# Substitutions in an antibody Fv against a Chlamydiota rubrerythrin domain protein

The target, a rubrerythrin diiron-binding domain-containing protein from Chlamydiota (possibly a single domain of it): MITKKDALDYFNQILKLEEKMALIYHQTIKKISDSSIINKFKRMEQEEHEHADAVQNLKDLLEQYWKD

The starting Fv: VH: QVQLKQSGPGLVAPSQSLSITCTVSGFSLIMADVSWVRQPPGKGLEWLGVILSNENTNYNSALKSRLTISKDNSKSQVFLKMNSLQSEDTARYYCASRPKFEYDRLYWGQGTSVTVSA VL: DVLMTQSPLSLPVSLGDQASISCRSSQSLVNSNGFTYLEWYLQKPGQSPKLLIYKVSNRASGVPNRFSGSGSGTDFTLKISRVEAEDLGVYYCFQDSHFPFTFGGGTKLEIK

A model of the two together, with the target as the first chain:
Amino acid sequence: MITKKDALDYFNQILKLEEKMALIYHQTIKKISDSSIINKFKRMEQEEHEHADAVQNLKDLLEQYWKD
Amino acid sequence: QVQLKQSGPGLVAPSQSLSITCTVSGFSLIMADVSWVRQPPGKGLEWLGVILSNENTNYNSALKSRLTISKDNSKSQVFLKMNSLQSEDTARYYCASRPKFEYDRLYWGQGTSVTVSA
Amino acid sequence: DVLMTQSPLSLPVSLGDQASISCRSSQSLVNSNGFTYLEWYLQKPGQSPKLLIYKVSNRASGVPNRFSGSGSGTDFTLKISRVEAEDLGVYYCFQDSHFPFTFGGGTKLEIK
Repeated sequence: MITKKDALDYFNQILKLEEKMALIYHQTIKKISDSSIINKFKRMEQEEHEHADAVQNLKDLLEQYWKD
Repeated sequence: QVQLKQSGPGLVAPSQSLSITCTVSGFSLIMADVSWVRQPPGKGLEWLGVILSNENTNYNSALKSRLTISKDNSKSQVFLKMNSLQSEDTARYYCASRPKFEYDRLYWGQGTSVTVSA
Repeated sequence: DVLMTQSPLSLPVSLGDQASISCRSSQSLVNSNGFTYLEWYLQKPGQSPKLLIYKVSNRASGVPNRFSGSGSGTDFTLKISRVEAEDLGVYYCFQDSHFPFTFGGGTKLEIK
């Protein structure tokens, strides 16, 4: 059976992946000169932040409402 | 291994500016909030401000006009700048951060001792 | 700004005693998202502060279960069931529910 700690650790792994993806987009923008492509990567970076905020909220809810 | 290492001057003349750099290793600032806290000698902790992962900032109300917090995600550095220092700004200055993937841990820099003397 | 008032300012104890530290806020610490972001920190001499409790009652990583936090709204308590020598130092409460974030004034836990 999955424990509360296991579930929270799983979401922490998702957040770590989202951190890596956001950093990749951020660094890639610095290598690109075309403004249209830069804007697409900026949107992708912003989406990673929005997903991370949603996952963080889910972690908070799980931590508070987990039934043992 | 997570570390926050601080650098900056220890002695500042009155009315001059303070600049401290907090360099982070072990996680990326792109998804982390970083706070600055100070502690005058023999006194309690005072929150100075925060820079959020999205680069929005918020500051201590009394110090807001003199404080700027900024960061460079690619260099893993957060910067504190404080203008117009006076003797009451003598304190130990800390950066602190909690990565999103670790909410139950808070990491602190070693602190930077700043003395403002006339 | 939210004012955080701690009591007592100094708490002398014998090792093995129970200790209780109070923190009161000038307004509710319930954030608009429904969570209460009240934290407790311990600072030992010459060291950086250390997180003990987050969100009122959750122990931070590596914090012994003799530490417990409780409270709601504007009144919060940190309890240490059996004080050990390593627990001595200054305890601060901290709120990050409302900008600007604020610390309490501190409570020194010391030997009688």

The site was helical and rich in acidic residues. VH lay against the target's Asn12 to His26 and Glu48 to Lys59, while VL covered the area around Asp60 and Glu63. Numbering is sequential along each chain; antibody residues carry a VH or VL label, and unlabelled residues are the target's. All structures and outcomes here were computed, and none came from an assay.

Each design was built on, and compared with, the best so far, called the parent sequence.

## VH F27N + I30R, VL F35K + Y54K

VH Phe27 grazed Glu19, and VH Ile30 rested on Ala22 and His26. VL Phe35 lay against Asp60 and Leu61, and VL Tyr54 hydrogen-bonded to Glu63. The design was predicted to bind worse and had no reliable pose. Added positive charge apparently could not make up for the lost hydrophobic and aromatic side chains.

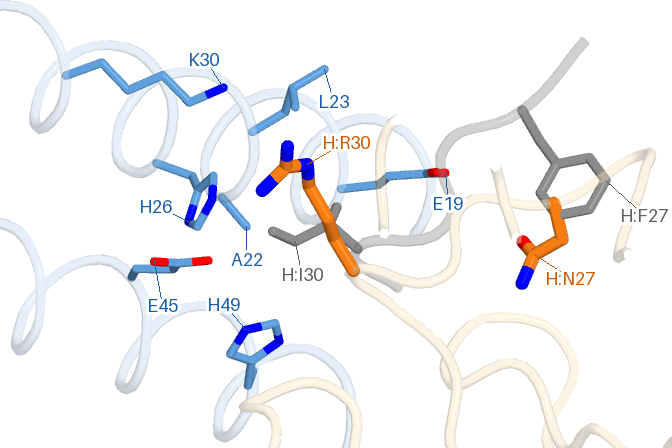
VH I30R and F27N near Glu19, Ala22 and His26, with old side chains gray, new ones orange and target residues blue. Dashes in these pictures mark polar contacts in a single prediction; the text counts only contacts that most of the models share.

## VH S28T + I30F + S53D, VL Y37H

VH Ser28 made a backbone hydrogen bond to Glu19, and VH Ile30 sat on Ala22 and His26. VH Ser53 and VL Tyr37 only brushed His49 and Asp60, respectively. This design came out behind in the prediction. Its placement was uncertain, leaving no contacts to explain why.

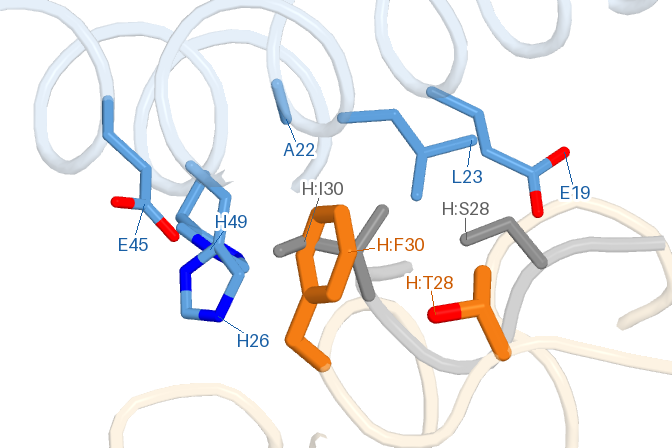
VH I30F and S28T near Glu19, Ala22 and His26.

## VH M31F + F101T

VH Met31 lay among Glu18, Glu19, Glu48, His49 and Ala52. VH Phe101 touched Asn12, Lys16 and Glu19, with a backbone hydrogen bond to Asn12. The pair was predicted to bind better and became the parent sequence.

VH Phe31 kept the methionine's neighbors and added Ala22. VH Thr101 retained the backbone bond and leaned on Leu15 and Lys16, while VH Glu102 gained a backbone bond to Lys59. The ring may have filled the space between helices better, though neither substitution was tried alone.

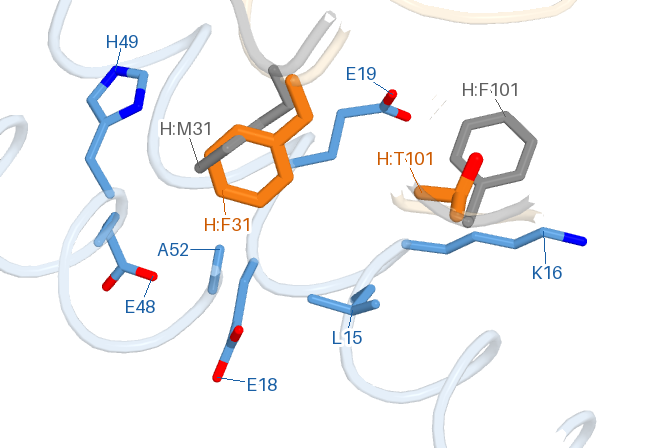
VH M31F and F101T with Leu15, Lys16, Glu18, Glu19, His49 and Ala52.

## VH Y103I, VL K55Y

VH Tyr103 touched Leu8, and VL Lys55 formed salt bridges with Asp60 and Glu63. The substitutions were predicted to destabilize the complex severely, and no dependable pose emerged. Removing the positive charge that faced two carboxylates was a plausible cause.

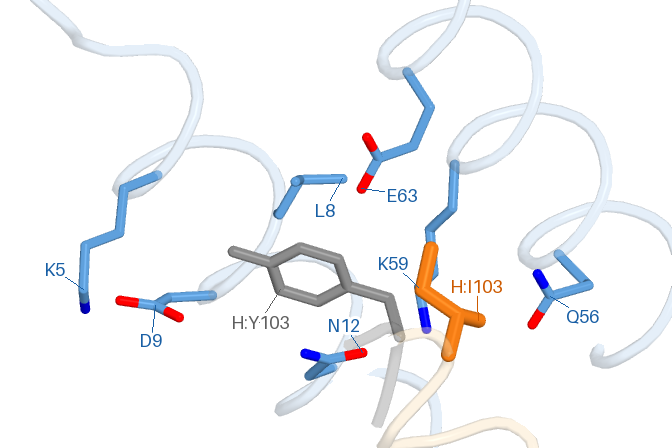
VH Y103I near Leu8, Asp9 and Asn12.

## VH D104N, VL F99L

Neither VH Asp104 nor VL Phe99 had a steady contact with the target. The design came out ahead in the prediction and was carried forward.

VH Asn104 just reached Asp60, and VL Leu99 made no lasting contact. VH Tyr103 gained contact with Lys59 and a hydrogen bond to Asp60, although the backbone bonds of VH Thr101 and VH Glu102 went, as did VL Asn58's packing on Glu63. Dropping a negative charge near Asp60 may have eased repulsion.

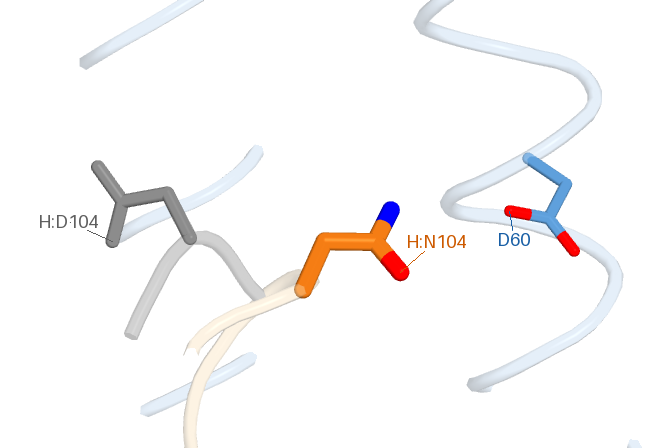
VH D104N beside Asp60.

## VH F31K, VL Y37K

VH Phe31 occupied the patch around Ala22 and Ala52, and VL Tyr37 now hydrogen-bonded to Asp60. Predicted binding was far worse, with no trustworthy pose. Despite the nearby carboxylates, lysine was probably a poor replacement for close-fitting rings, since burying a charge is costly.

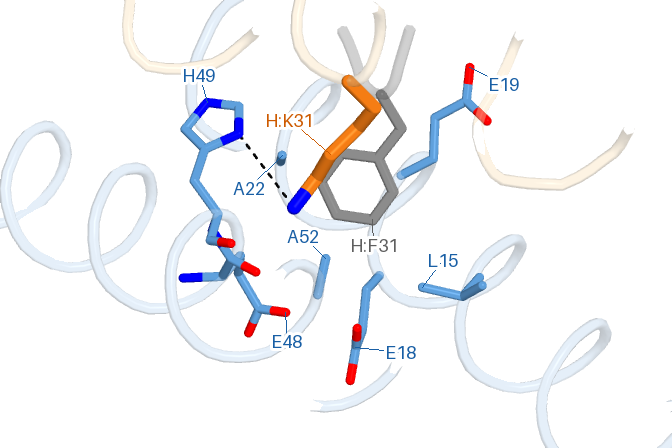
VH F31K among Glu18, Glu19, Ala22, Glu48 and Ala52.

## VL K55E + N58G

VL Lys55 paired with Asp60 and Glu63, while VL Asn58 skimmed Glu63. The design fell far behind in the prediction and could not be placed reliably. The charge reversal likely turned attraction into repulsion.

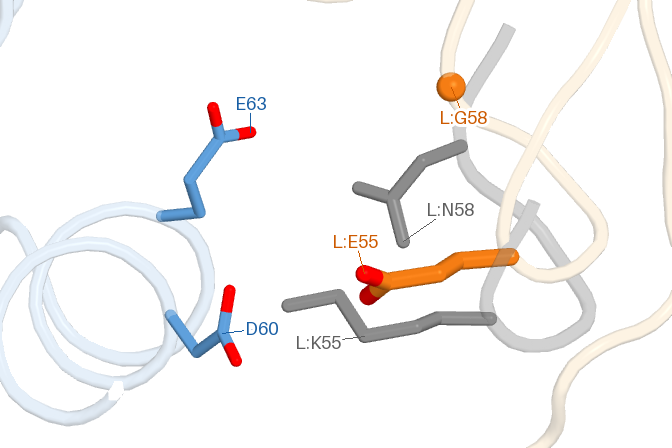
VL K55E and N58G near Asp60 and Glu63.

## VH F27L + S53L + K100R, VL N58Y

VH Lys100 had a salt bridge to Asp53, contact with Gln56 and a backbone bond to Lys59. VH Phe27, VH Ser53 and VL Asn58 lightly touched Glu19, His49 and Glu63, respectively. The set was predicted to bind much worse, and its pose was unresolved. Arginine preserved the charge, so its bulkier tip or any of the other substitutions could have been responsible.

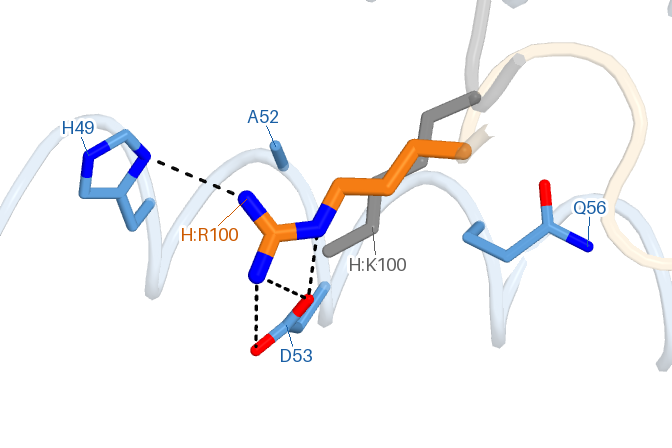
VH K100R near Ala52, Asp53 and Gln56.

## VH F31L + Y103F, VL K55H + N58I

VH Phe31 filled its interhelical patch. VH Tyr103 hydrogen-bonded to Asp60 and Glu63, VL Lys55 formed salt bridges with both, and VL Asn58 grazed Glu63. The prediction put this design far behind.

VH Leu31 missed Ala22 and Glu48. Lacking the hydroxyl, VH Phe103 kept only Leu8. VL His55 made no salt bridge, and VL Tyr37 lost its bond to Asp60. These losses probably outweighed VL Ile58's packing on Glu63 and a new VH Ser53 bond to His49.

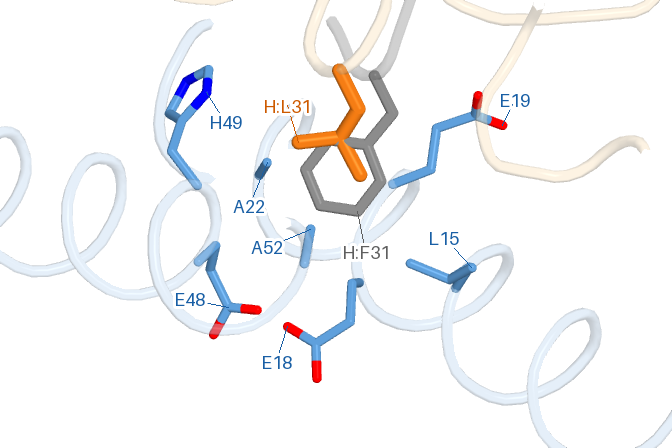
VH F31L among Glu18, Glu19, Ala22, Glu48, His49 and Ala52.

## VH S28Y + V34D + S53A, VL F35L

VH Ser28 bonded to Glu19 through the backbone, VH Val34 had no steady contact, and VH Ser53 brushed His49. VL Phe35 covered Asp60, Leu61 and Gln64. Together the substitutions were predicted to stabilize the complex, giving a new parent sequence.

VH Tyr28 gave up the hydrogen bond but spanned Glu19 and Leu23, and VL Leu35 added Tyr65. VH Asp34 and VH Ala53 contacted little or nothing. Broader nonpolar packing in both chains may have paid for the loss of VL Lys55's salt bridge to Asp60.

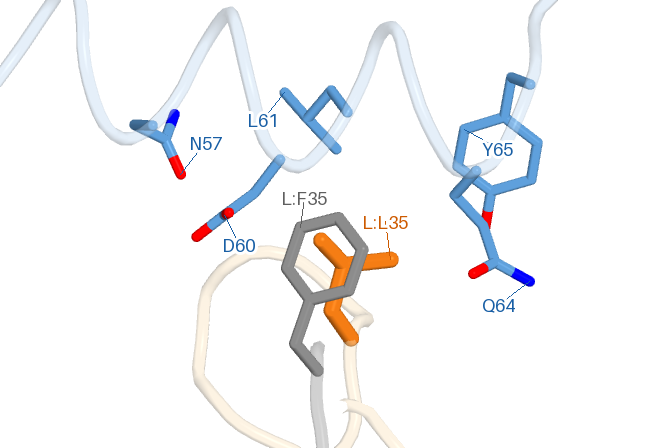
VL F35L with Asp60, Leu61, Gln64 and Tyr65.

## VH N54Y + E55D, VL L35F + Y37L

VH Asn54 lay on His49, and VH Glu55 grazed His26. VL Leu35 reached from Asp60 to Tyr65, and VL Tyr37 hydrogen-bonded to Asp60. This combination was predicted to bind far worse.

VH Tyr54 added Gln46, but VH Asp55 and VL Leu37 lost touch with the target and VL Phe35 missed Tyr65. VL Asn33's bond to Asn57 also went. VL Lys55 regained its Asp60 salt bridge while losing a bond to that residue's backbone. A weakened CDR-L1 grip seemed the likeliest explanation.

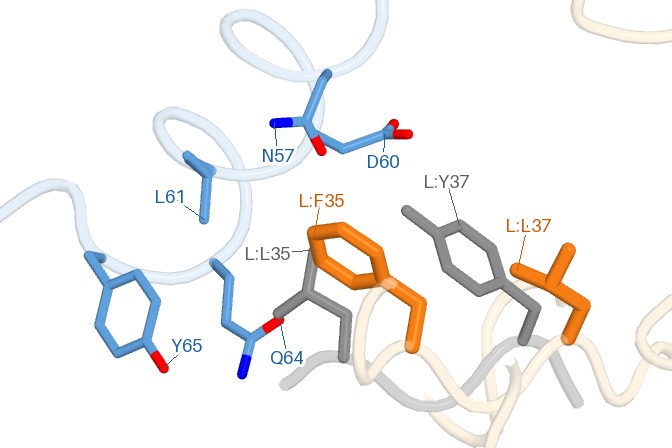
VL L35F and Y37L near Asn57, Asp60, Leu61 and Tyr65.

## VH P99A + L106P, VL V30L + T36S

None of the original residues, VH Pro99, VH Leu106, VL Val30 or VL Thr36, touched the target steadily. The design came out ahead in the prediction and replaced the parent sequence.

The new residues made no steady contacts either. However, VH Lys100 settled against Asp53 and Gln56, and VH Thr101 recovered its backbone bond to Asn12, while some contacts with Leu15, His49 and Lys59 were lost. Because proline restricts the backbone, moving it may have reshaped CDR-H3, but the contacts alone did not explain the gain.

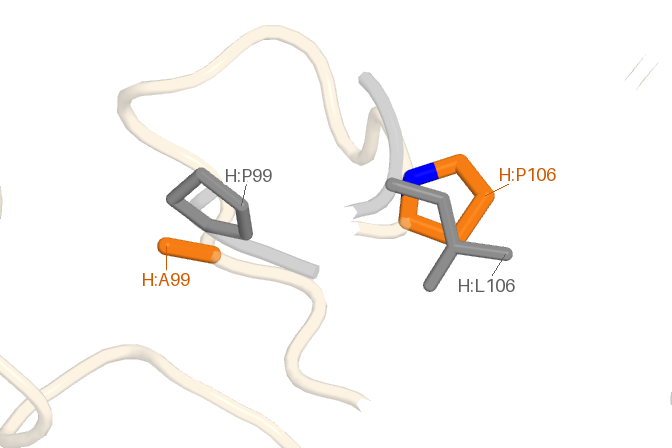
VH P99A and L106P, with no target residue close enough to be drawn.

## VH F31D + N54Y + T101S, VL G34V

VH Phe31 held its usual patch. VH Thr101 hydrogen-bonded to Asn12 and Glu19 and touched Leu15 and Lys16. VH Asn54 and VL Gly34 skimmed His49 and Tyr65, respectively. Predicted binding dropped sharply, and no credible pose remained. An aspartate among Glu18, Glu19 and Glu48 would be expected to suffer repulsion while also giving up the ring's packing.

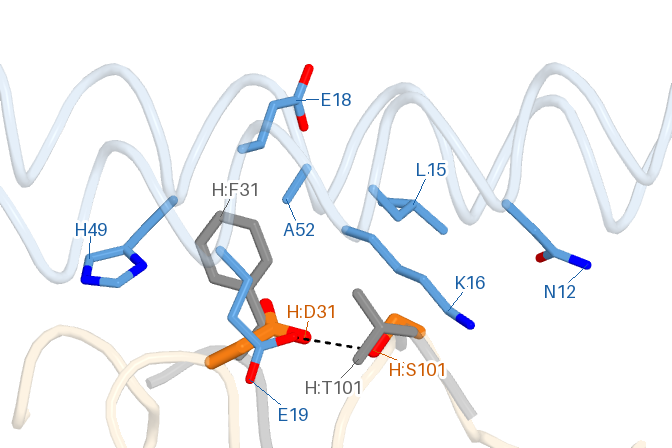
VH F31D and T101S near Asn12, Leu15, Glu18, Glu19 and Ala52.

## VH Y28R + F31D + T101V, VL N58D

VH Tyr28 covered Glu19 and Leu23, VH Phe31 lay between the helices, and VH Thr101 bonded to Asn12 and Glu19. VL Asn58 brushed Glu63 and Gln64. The design was predicted to destabilize the complex greatly and lacked a reliable pose. Both new aspartates would have faced acidic surface, and valine has no hydroxyl to offer Glu19.

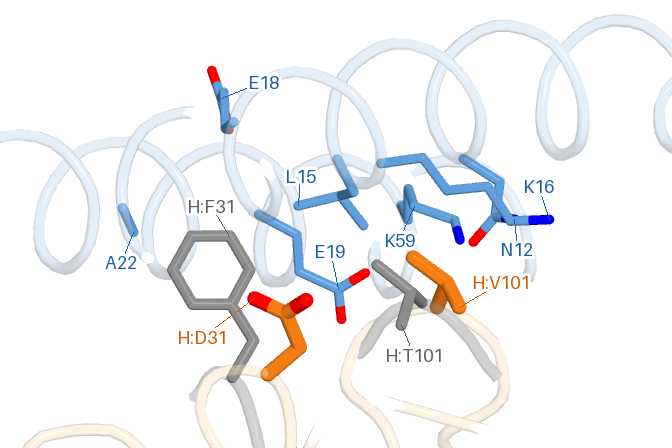
VH T101V and F31D laid onto the parent sequence's pose, near Asn12, Leu15, Glu18 and Glu19.

## VH Y28W + K100T

VH Tyr28 rested on Glu19 and Leu23. VH Lys100 ran along Leu15, Ala52 and Gln56 and formed a salt bridge with Asp53. The pair came out far behind in the prediction, its placement uncertain. Threonine lacks lysine's reach and charge, a likely cost, though the larger tryptophan may also have fitted poorly.

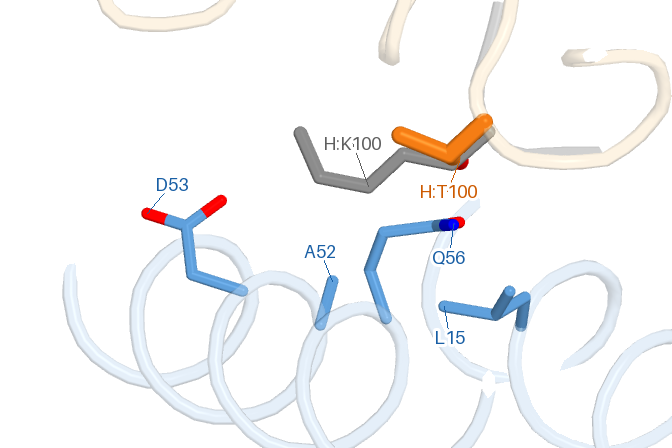
VH K100T near Leu15, Ala52, Asp53 and Gln56.

## VH Y28S + F31M

These substitutions restored the starting residues in place of VH Tyr28, on Glu19 and Leu23, and VH Phe31, between the helices. The design was predicted to bind much worse.

VH Ser28 only grazed the tyrosine's partners, VH Met31 missed Ala22, and VH Thr101 lost its bonds to Asn12 and Glu19. New CDR-H3 contacts with Gln56 evidently did not compensate. This supported the value of the two rings jointly.

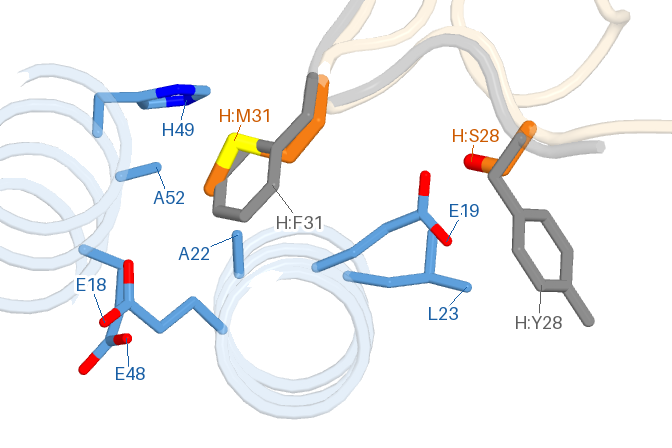
VH F31M and Y28S with Glu19, Ala22, Leu23, His49 and Ala52.

## VH F31I, VL Y37D

VH Phe31 touched Glu18, Glu19, Ala22, Glu48, His49 and Ala52, and VL Tyr37 hydrogen-bonded to Asp60. The prediction placed the design far behind the parent sequence.

VH Ile31 kept only Glu19 and Ala52, suggesting that hydrophobicity without the ring's reach was insufficient. VL Asp37 made no steady contact, perhaps repelled by Asp60, and VL Lys55 lost its Glu63 salt bridge.

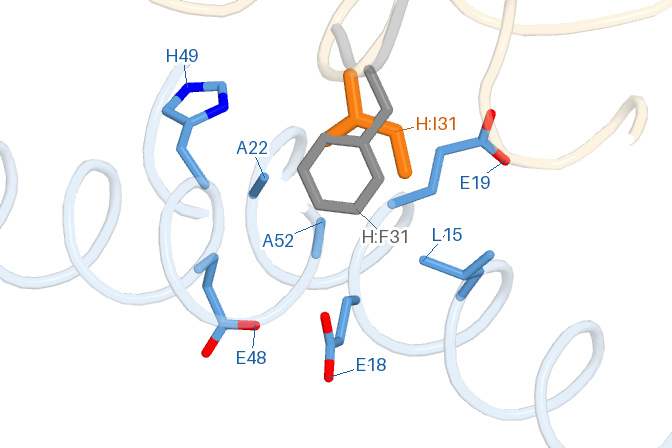
VH F31I among Glu18, Glu19, Ala22, His49 and Ala52.

## The best design

The overall best came from VH P99A + L106P with VL V30L + T36S. It also carried VH S28Y + M31F + V34D + S53A + F101T + D104N and VL F35L + F99L. It was predicted to bind far better than the starting Fv, with a confidently modelled interface.

Its sequence: VH: QVQLKQSGPGLVAPSQSLSITCTVSGFYLIFADDSWVRQPPGKGLEWLGVILANENTNYNSALKSRLTISKDNSKSQVFLKMNSLQSEDTARYYCASRAKTEYNRPYWGQGTSVTVSA VL: DVLMTQSPLSLPVSLGDQASISCRSSQSLLNSNGLSYLEWYLQKPGQSPKLLIYKVSNRASGVPNRFSGSGSGTDFTLKISRVEAEDLGVYYCFQDSHLPFTFGGGTKLEIK

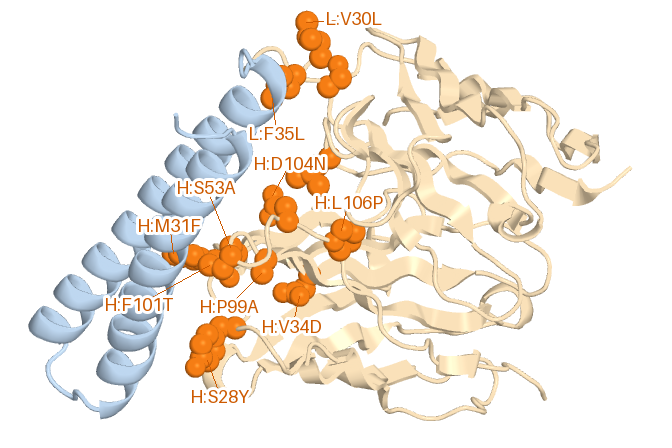
The final complex, with the target pale blue, the Fv pale orange and side chains that differ from the start as orange spheres.

## What the predictions favored for this target

Every design changed several residues, so these preferences are inferences. In CDR-H1, the predictions favored Phe at VH 31 between the helices, Tyr at VH 28 over Leu23, and retaining Ile at VH 30 against Ala22 and His26. In CDR-H3, they favored Lys at VH 100 for Asp53, Thr at VH 101 for Asn12 and Glu19, Tyr at VH 103 as a hydrogen-bond partner, and neutral Asn at VH 104.

In VL, the acidic Asp60 and Glu63 were best met by Lys at VL 55 and the tyrosine hydroxyls at VL 37 and VL 54, with Leu at VL 35 reaching Leu61 and Tyr65.

The predictions disfavored acidic side chains facing the target's carboxylates, aliphatic replacements for the VH 31 ring, and removal of either interface lysine. Designs that swapped packing residues for Lys or Arg also fell behind, so positive charge appeared useful where it formed a well-placed salt bridge, with close packing and hydrogen bonds preferred elsewhere.